# Reading an Interface Edit by Edit: A Minibinder for Probable Oligoribonuclease

The target is Probable oligoribonuclease from Pancrustacea, and the binder is a minibinder of 67 residues.

Target sequence: MSTSKSGADDETDLVWMDLEMTGLDVDTDKILEVSCIITDKDLNIKSEGPCFAINYPEDVYKNMNEWCIKHHNESGLIDRCRSSDVTPDKAGDLVMSYLQKNIPKGKCPLAGSSVYMDRLFIRKYMSPVNEYLHYRIVDVSTIKELAKRWYPDIAKAAPRKVFAHRSLDDIMESIQELKYYKEHLFK

Starting design, the first running best: MTIEEFAEMLAEKAKAKLLERLKEGTSDQAMVEGKYTDENGEVWTVSALIVYRAKTGEFFLFIAILQ

Predicted structure:
């Protein structure tokens, strides 16, 4: 039989999430795709979590604005949503199962770029996930905004983002950007 | 049957479903789900989600077990 390990290291882990949505209005918009990854405090990947598109009735896709319709169709996201076996109700269960396996309840912050928006959608559509995460966030966009103001040469030299069509790729780019800031802004 | 054997069965079904979708070009993911009753009579929902990552040619399997 195995012994349970309890460690302060798990409490400093970061839960990276990226969501694709029908738009940015949490009151009317829906989550279309979810990806999640857990890193340690030094931004090394500890565990890759599920990545999935979410199935909806057709009117959800038709109600998006023209920009969203074009971009999500170009990436193939809408087709993946149409064929997905993951319902909105099930999406939170998949993420919860992943978190429960890997981190202690209530201790690990949500991380990402502009992740406050993701947090709003998680709170609305995946309330158990919201409560499982620490209430604080680690938002790479905040660090980016400070770097632009206080260290503009460092900010200009940050790795250029390649436009990604998948939420998992966006997470990887955000992790790399924060690694860059860790190395150049924090001593 | 153990819950691990049950999950493996669901994973095999999910992979078969995914392979058909890849052949059709309709999706790079599939999920199957089932209920498992353990020796104590407790019921668990087991989901097998599988994703194909074209960039690496690898399948990624995620098993969710929830009560």
């Amino acid at each position: 039989m195995s012994t349970s390990k309890s460690g302060a290291d798990d409490e400093t882990d970061l839960v990276w999430m990226d969501l694709e949505m029908t738009g940015l209005d949490v009151d009317t918009d829906k989550i279309l795709e979810v990806s999640c990854i857990i890193t340690d405090k030094d931004l090394n990947i500890k565990s890759e979590g599920p990545c999935f598109a979410i199935n909806y009735p057709e009117d959800v896709y038709k109600n998006m604005n023209e920009w969203c319709i074009k971009h999500h169709n170009e990436s193939g996201l809408i087709d993946r949503c149409r064929s997905s076996d993951v319902t909105p109700d099930k999406a939170g269960d998949l993420v919860m199962s992943y978190l429960q396996k890997n981190i202690p309840k209530g201790k690990c912050p949500l991380a990402g770029s502009s992740v406050y928006m993701d947090r709003l959608f998680i709170r609305k559509y995946m309330s158990p996930v919201n409560e499982y995460l620490h209430y604080r966030i680690v938002d790479v966009s905040t660090i980016k905004e400070l770097a632009k103001r206080w260290y503009p040469d460092i900010a200009k030299a940050a790795p250029r983002k390649v436009f990604a069509h998948r939420s998992l790729d966006d997470i990887m780019e955000s992790i790399q950007e924060l690694k860059y800031y860790k190395e150049h802004l924090f001593k | 049957m153990t819950i691990e054997e049950f999950a493996e069965m669901l994973a095999e079904k999910a992979k078969a479903k995914l392979l058909e979708r890849l052949k059709e070009g309709t999706s790079d993911q599939a999920m199957v789900e089932g209920k498992y009753t353990d020796e104590n009579g407790e019921v668990w929902t087991v989901s097998a989600l599988i994703v194909y990552r074209a960039k690496t040619g690898e399948f990624f399997l995620f098993i969710a077990i929830l009560q």

Every structure and every change in binding described here is computed by a model; none has been measured.

## Strand 1 and strand 3

The first mutant carries two edits, Asp28Glu in the loop before strand 1 and Ala64Leu in strand 3. It is predicted to bind worse than the starting design, which stays the running best. Glu28 keeps the salt bridge that Asp28 makes with target Arg166. Ala64 only grazes target Leu94 and Ser97, whereas Leu64 sits firmly against target Asp93 and Leu94. Other contacts slip, however: Ser27 loses its hydrogen bond to target Ser83, Met31 leaves target Leu94, and Leu49 leaves target Pro50. The bulk of leucine may disturb its neighbours, but the two edits were made together and cannot be judged apart.

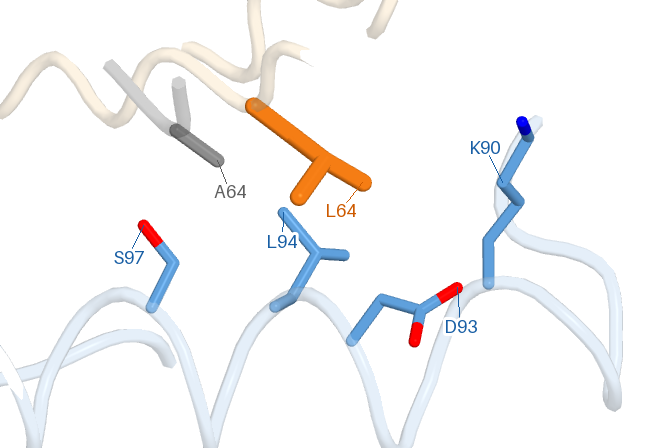
Ala64Leu, with the old side chain in gray, the new one in orange, and target Lys90, Asp93, Leu94 and Ser97 in blue. In every panel, a dashed line is a polar contact in that particular model; the description keeps to bonds found in a majority of the models.

The next mutant changes two strand 1 residues of the starting design, Gln29Ser and Met31Leu. This one too is predicted to bind worse, and it is set aside. Gln29 lies against target Phe52, and its side chain hydrogen-bonds to the backbone of target Ala53 and to target Ser84. Ser29 keeps none of this and has only a faint contact with target Cys51, probably because serine is much shorter. Leu31 holds on to more. The hydrogen bond from the binder's own backbone to target Asp85 survives, as does the packing against target Asp85 and Leu94, but target Val86 is lost.

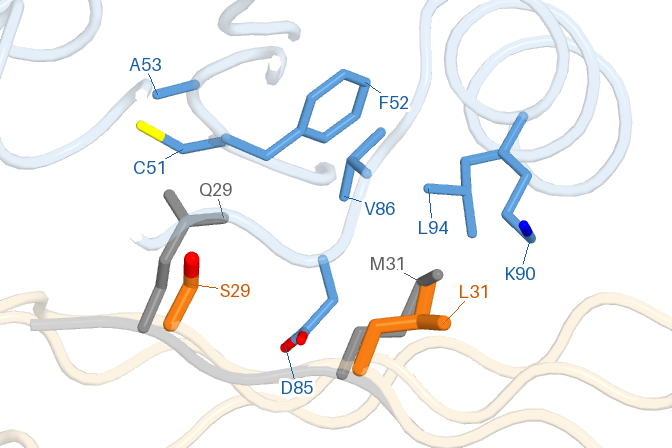
Met31Leu and Gln29Ser, with target Cys51, Phe52, Ala53, Asp85, Val86, Lys90 and Leu94.

Met31Leu appears again in the third mutant, now paired with Ile65Asp in strand 3. The prediction is about the same as for the running best, so neither edit is kept. Leu31 retains its backbone hydrogen bond and its packing on target Asp85 but gives up target Val86 and Leu94. Asp65 preserves the backbone hydrogen bond that Ile65 makes to target Ser97 and adds a salt bridge with target Lys101. The new pairing of opposite charges may offset the packing lost at position 31, though no mutant here tests either edit alone.

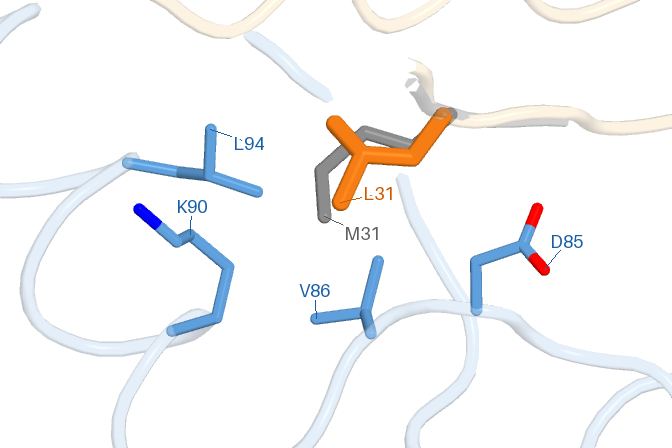
Met31Leu, with target Asp85, Val86, Lys90 and Leu94.

## Charged positions and their neighbours

Four edits come together in the next mutant: Thr26Glu in the loop, Met31Tyr and Glu33Asp in strand 1, and Thr45Trp in strand 2. It is predicted to bind far worse, and the starting design remains the running best. In that design, the backbone of Thr26 hydrogen-bonds to target Ser83, Met31 covers target Asp85, Val86 and Leu94, Glu33 forms a salt bridge with target Lys90, and Thr45 lightly meets the same lysine. The model finds no placement of the mutant that it trusts, so there are no new contacts to compare. Tryptophan is far larger than threonine and may not fit, but any of the four edits could be responsible.

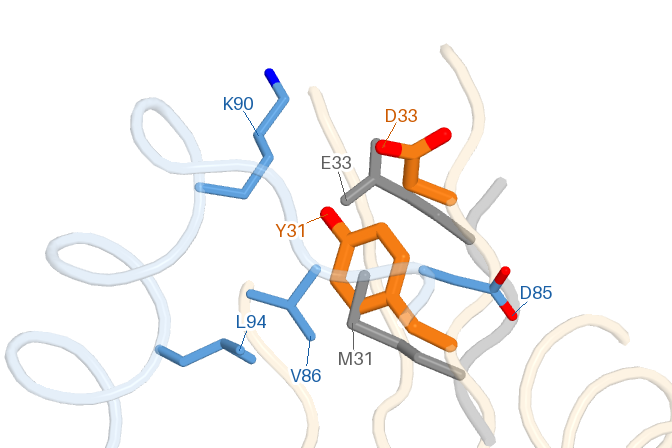
Met31Tyr and Glu33Asp, with target Asp85, Val86, Lys90 and Leu94.

Another set of four follows: Arg21Lys in helix 1, Glu33Tyr in strand 1, Lys55Asn in a loop and Ala64Pro in strand 3. The mutant is predicted to bind far worse and is not adopted. Before the edits, Arg21 forms a salt bridge with target Asp85 and its side chain hydrogen-bonds to the backbone of target Ser83. Glu33 pairs with target Lys90, and Lys55 with target Asp169. Again the model cannot place the mutant reliably. Tyrosine and asparagine carry no charge, so the salt bridges at 33 and 55 cannot form, which may be part of the loss; the share of each edit is unknown.

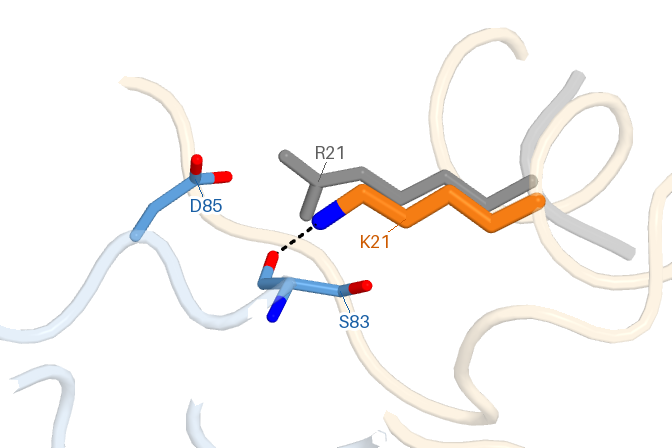
Arg21Lys, with target Ser83 and Asp85.

The next mutant combines Lys17Arg in helix 1 with Leu49Phe in strand 2. It is predicted to bind worse, leaving the starting design in place. Little in the contacts accounts for this. Arg17 keeps the salt bridge that Lys17 makes with target Asp85, as its positive charge allows. Phe49 stays against target Pro50 and Phe52 and adds target Cys51. The one recorded loss is at Gln29, whose hydrogen bond to target Ser84 disappears. More contact at one position, then, need not mean a better prediction.

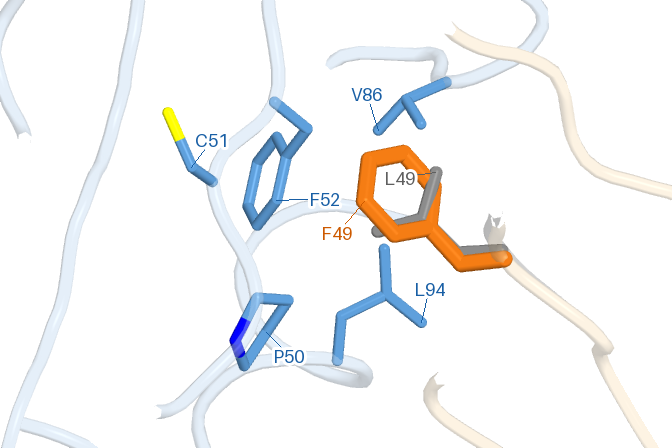
Leu49Phe, with target Pro50, Cys51, Phe52, Val86 and Leu94.

Position 17 changes again in a mutant with Lys17Tyr in helix 1 and Ile63Leu in strand 3. Predicted binding is far worse, and neither edit is retained. Tyr17 has no lasting contact with the target; without a positive charge, it cannot replace the salt bridge to target Asp85. Leu63 only brushes target Ser97 and Lys101, and the backbone hydrogen bond that Ile63 makes to target Lys101 is gone. Arg21 and Ser27 also lose their hydrogen bonds at target Ser83. The two edits cannot be separated.

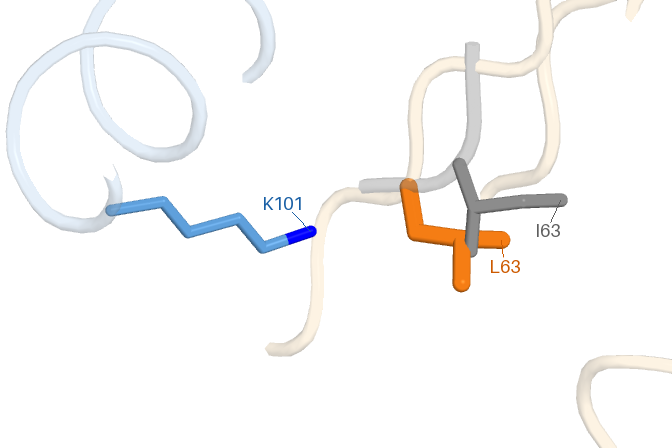
Ile63Leu, with target Lys101.

## Strand 2 and the end of the chain

The next mutant spreads four edits over the binder: Thr26Val in the loop, Gln29Ser in strand 1, Arg53Met in strand 2 and Ala64Val in strand 3. It is predicted to bind far worse than the starting design, still the running best. The whole binder settles differently on the target. Val26 loses the backbone hydrogen bond to target Ser83, while Ser29 makes a single side-chain hydrogen bond, to the backbone of target Cys51. Met53 rests against target Leu168 but, being uncharged, cannot keep Arg53's salt bridge with target Glu48. Val64 does gain firm contact with target Leu94 and Ser97. Away from the edits, the salt bridges from Arg21 to target Asp85 and from Asp28 to target Arg166 both break. With so much moving at once, no single edit can be blamed.

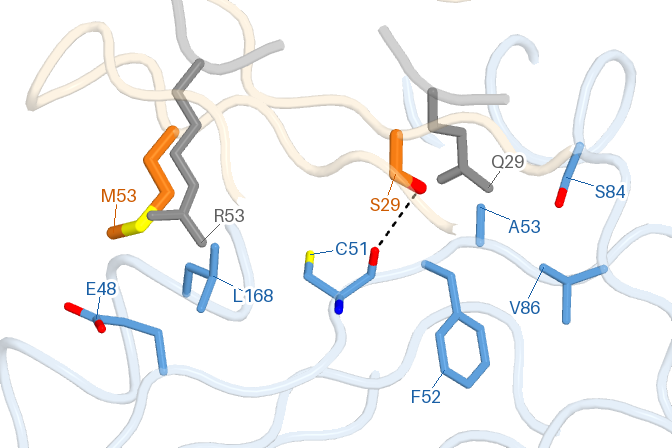
Gln29Ser and Arg53Met, with target Glu48, Cys51, Phe52, Ala53, Ser84, Val86 and Leu168.

A single edit comes next, Leu66Tyr, near the end of strand 3. The mutant is predicted to bind better and becomes the running best, so Tyr66 is carried forward. Since nothing else was changed, the predicted gain belongs to this edit. The contacts explain it only in part. Leu66 packs against target Asp93 and Ser97, while Tyr66 keeps only Asp93; nearby, Ala64 now rests against target Leu94. Tyrosine's larger, partly polar side chain may suit this mostly polar edge of the target.

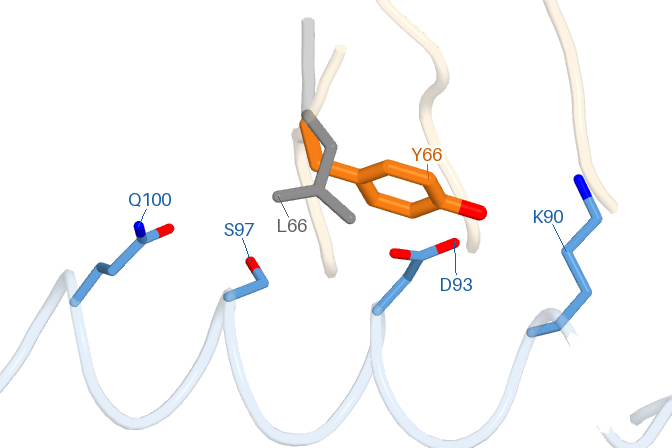
Leu66Tyr, with target Lys90, Asp93, Ser97 and Gln100.

## Helix 1 and the three strands

On the Tyr66 background, the next mutant adds Lys17Arg in helix 1 and Met31Arg in strand 1. It is predicted to bind far worse, and the running best is unchanged. There, Lys17 forms its salt bridge with target Asp85, and Met31 lies against target Asp85, Val86 and Leu94 while its backbone hydrogen-bonds to Asp85. No trustworthy placement emerges for the mutant, so the fate of these contacts is unknown. A charged arginine is probably a poor neighbour for the nonpolar target residues Val86 and Leu94, but the pair was not tested separately.

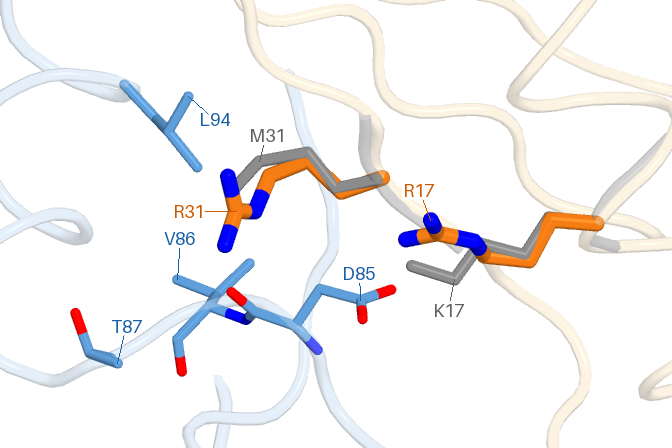
Met31Arg and Lys17Arg, the mutant laid onto the earlier design's pose, with target Asp85, Val86, Thr87 and Leu94.

Four positions change in the following mutant: Asp28Leu in the loop, Leu49Ile and Arg53Glu in strand 2, and Ile65Gln in strand 3. Predicted binding is again far worse, and all four edits are dropped. In the running best, Asp28 pairs with target Arg166, Leu49 covers target Pro50 and Phe52, Arg53 pairs with target Glu48 and rests on target Leu168, and the backbone of Ile65 hydrogen-bonds to target Ser97. The model gives no dependable placement after the edits. Glu53 would bring a negative charge towards target Glu48, where repulsion is likely, yet the other three edits may matter as much.

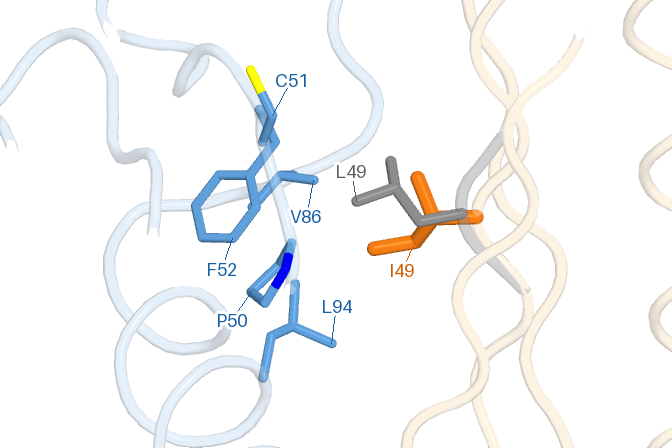
Leu49Ile, with target Pro50, Cys51, Phe52, Val86 and Leu94.

Next come Lys15Tyr in helix 1, Gln29Ser and Met31Leu in strand 1, and Phe60Leu in strand 3. The mutant is predicted to bind worse than the running best, which does not change. Position 15 has no lasting contact with either residue. Ser29 loses all of Gln29's contacts. Leu31 keeps its backbone hydrogen bond and its packing on target Asp85, but not target Val86 or Leu94. Phe60 lies against target Glu48 and Gly49, while Leu60 just reaches Glu48. Smaller side chains probably leave more of the target uncovered, although the share of each edit is unclear.

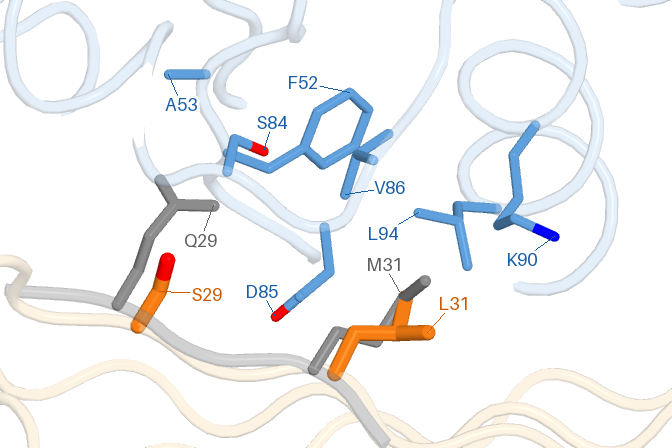
Met31Leu and Gln29Ser, with target Phe52, Ala53, Ser84, Asp85, Val86, Lys90 and Leu94.

## Strands 2 and 3 against the target's helix

Phe62Tyr, in strand 3, is tried alone. It is predicted to bind about as well as the running best, so Phe62 stays. Both side chains pack against target Pro50, Leu94 and Tyr98. Tyr62 also hydrogen-bonds to the backbone of target Leu94 and Tyr98, yet these additions bring no predicted gain. Keeping the aromatic ring seems to be enough to hold the prediction level.

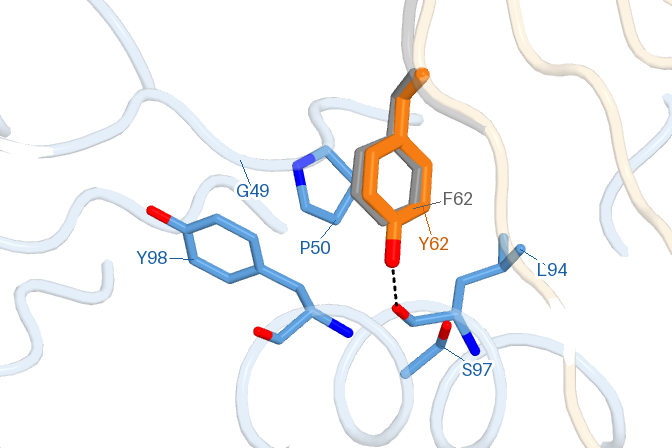
Phe62Tyr, with target Gly49, Pro50, Leu94, Ser97 and Tyr98.

Two strand 2 edits follow, Ser47Asp and Val51Gln. This mutant is predicted to bind better and becomes the running best, with both edits carried forward alongside Tyr66. Ser47 has only a light contact with target Leu94, against which Asp47 packs properly. Val51 skims target Cys51 and Arg166; Gln51 settles against Cys51, perhaps because its side chain is longer. Gln29 loses its hydrogen bond to target Ser84, evidently a tolerable cost. How the gain divides between the edits is not known.

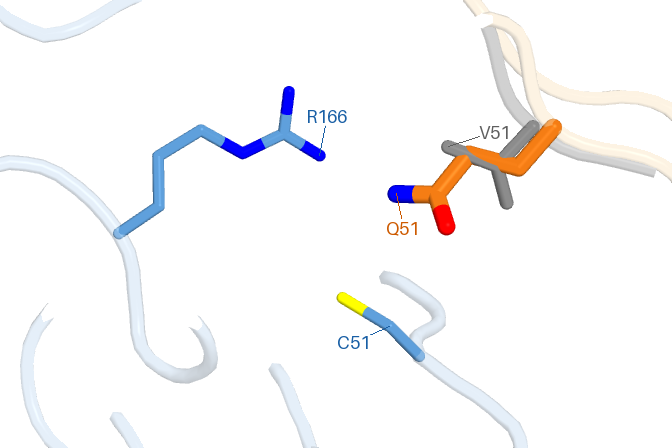
Val51Gln, with target Cys51 and Arg166.

Strand 3 then takes four edits at once: Glu58Arg, Phe60Leu, Ala64Val and Tyr66Leu. The mutant is predicted to bind better, becomes the running best, and passes on all four. Position 58 has no lasting contact before or after, and Leu60 touches target Glu48 only lightly where Phe60 covered Glu48 and Gly49. Val64 packs on target Asp93 as well as Leu94, a modest gain that its extra nonpolar bulk over alanine may explain. Leu66 keeps the packing on target Asp93 but not Tyr66's hydrogen bond to target Lys90. Nearby, Met31 and Asp47 now both pack against that lysine. The last edit restores the original Leu66, so the value of tyrosine there appears to depend on its surroundings.

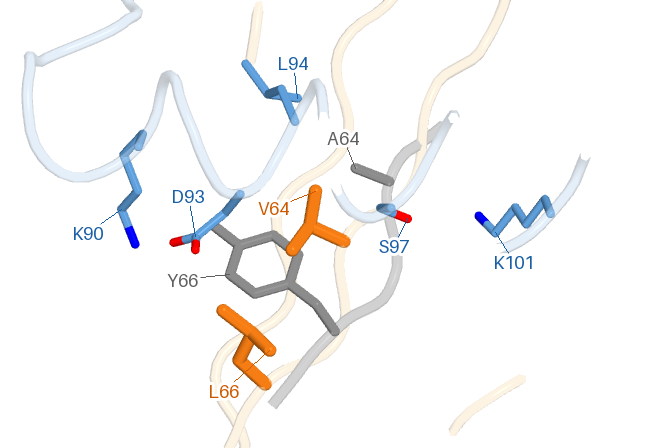
Ala64Val and Tyr66Leu, with target Lys90, Asp93, Leu94, Ser97 and Lys101.

## Strand 3 with strand 1 and helix 1

The next mutant combines Met31Tyr in strand 1, Asp47Ser in strand 2, and Leu60Gly and Phe62Asn in strand 3. It is predicted to bind far worse and is not adopted. Tyr31 keeps every contact of Met31: the backbone hydrogen bond to target Asp85 and the packing on target Asp85, Val86, Lys90 and Leu94. The losses lie elsewhere. Ser47 gives up both the packing and the salt bridge with target Lys90, Gly60 touches nothing lastingly, and Asn62 keeps target Pro50 but loses Gly49 and Tyr98. The missing charge at 47 and aromatic ring at 62 are likely contributors, though not proven ones.

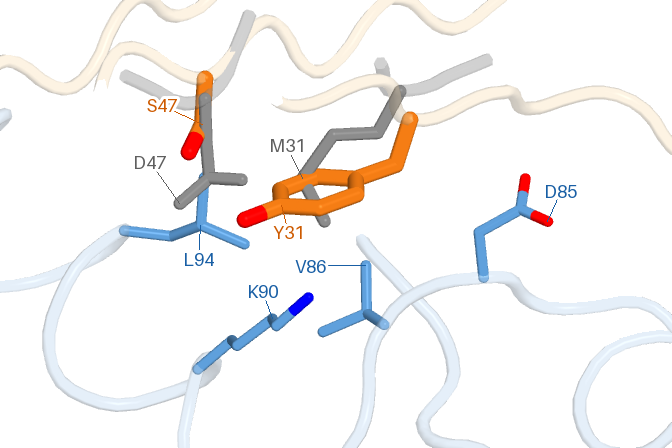
Met31Tyr and Asp47Ser, with target Asp85, Val86, Lys90 and Leu94.

One more mutant joins Lys17Tyr in helix 1 to Phe62Asn in strand 3. Predicted binding is far worse, and the running best stands. Tyr17 again makes no lasting contact, so the salt bridge to target Asp85 is lost. Asn62 again keeps only target Pro50, and Gln29 loses its hydrogen bond to the backbone of target Cys51. Small, polar asparagine is probably a poor substitute for phenylalanine against target Tyr98, but the two losses occur together.

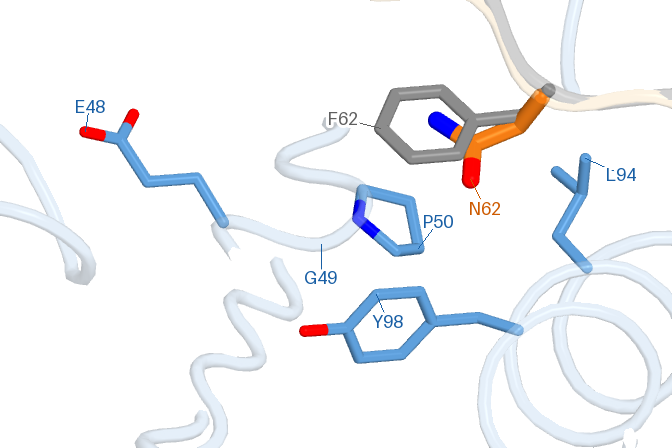
Phe62Asn, with target Glu48, Gly49, Pro50, Leu94 and Tyr98.

## The overall best design

The overall best is the last running best. It differs from the starting design by Ser47Asp, Val51Gln, Glu58Arg, Phe60Leu and Ala64Val, and is predicted to bind far better.

Final design: MTIEEFAEMLAEKAKAKLLERLKEGTSDQAMVEGKYTDENGEVWTVDALIQYRAKTGRFLLFIVILQ

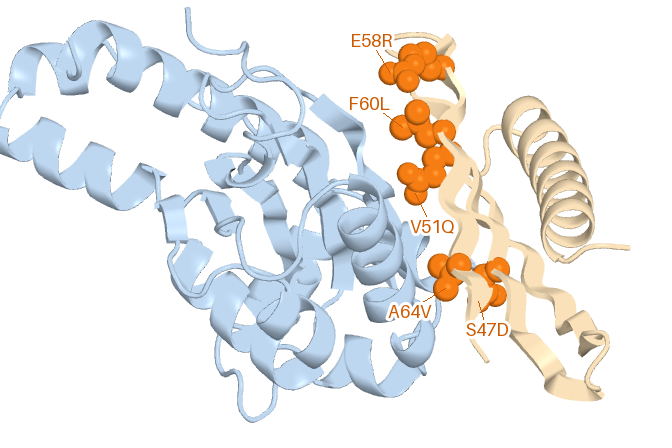
The whole final complex, with the target in pale blue, the binder in pale orange, and the side chains that differ from the start as orange spheres.

## What this target wants from a binder

The predictions favor a ring of matched charges around a nonpolar centre. Positive side chains suit positions 17 and 21, facing target Asp85, as well as 53, facing Glu48, and 55, facing Asp169. Negative ones suit 28, facing target Arg166, and 33 and 47, facing Lys90. Removing or reversing these charges occurs only in mutants predicted to be far worse, always with other edits. Keeping the charge is no guarantee either, since Arg17 and Glu28 hold their salt bridges in mutants that still rank lower.

In the centre, an aromatic residue at 62 is favored: phenylalanine and tyrosine are level, while asparagine appears only in far worse mutants. Methionine at 31 is the safest choice seen, with leucine no better and tyrosine or arginine found only in far worse company. Leucine at 49 likewise outlasts phenylalanine and isoleucine. Position 64 favors modest nonpolar bulk, but valine there also appears in a far worse mutant, so its benefit depends on context, as does the choice between leucine and tyrosine at 66.

A long polar side chain suits 29, where serine always accompanies a poorer prediction, and glutamine at 51 arrives with a gain shared with Asp47. What to avoid, on these predictions, is uncharged residues in place of salt-bridge partners, a small polar residue at 62, and the assumption that more contact at one position makes a better binder.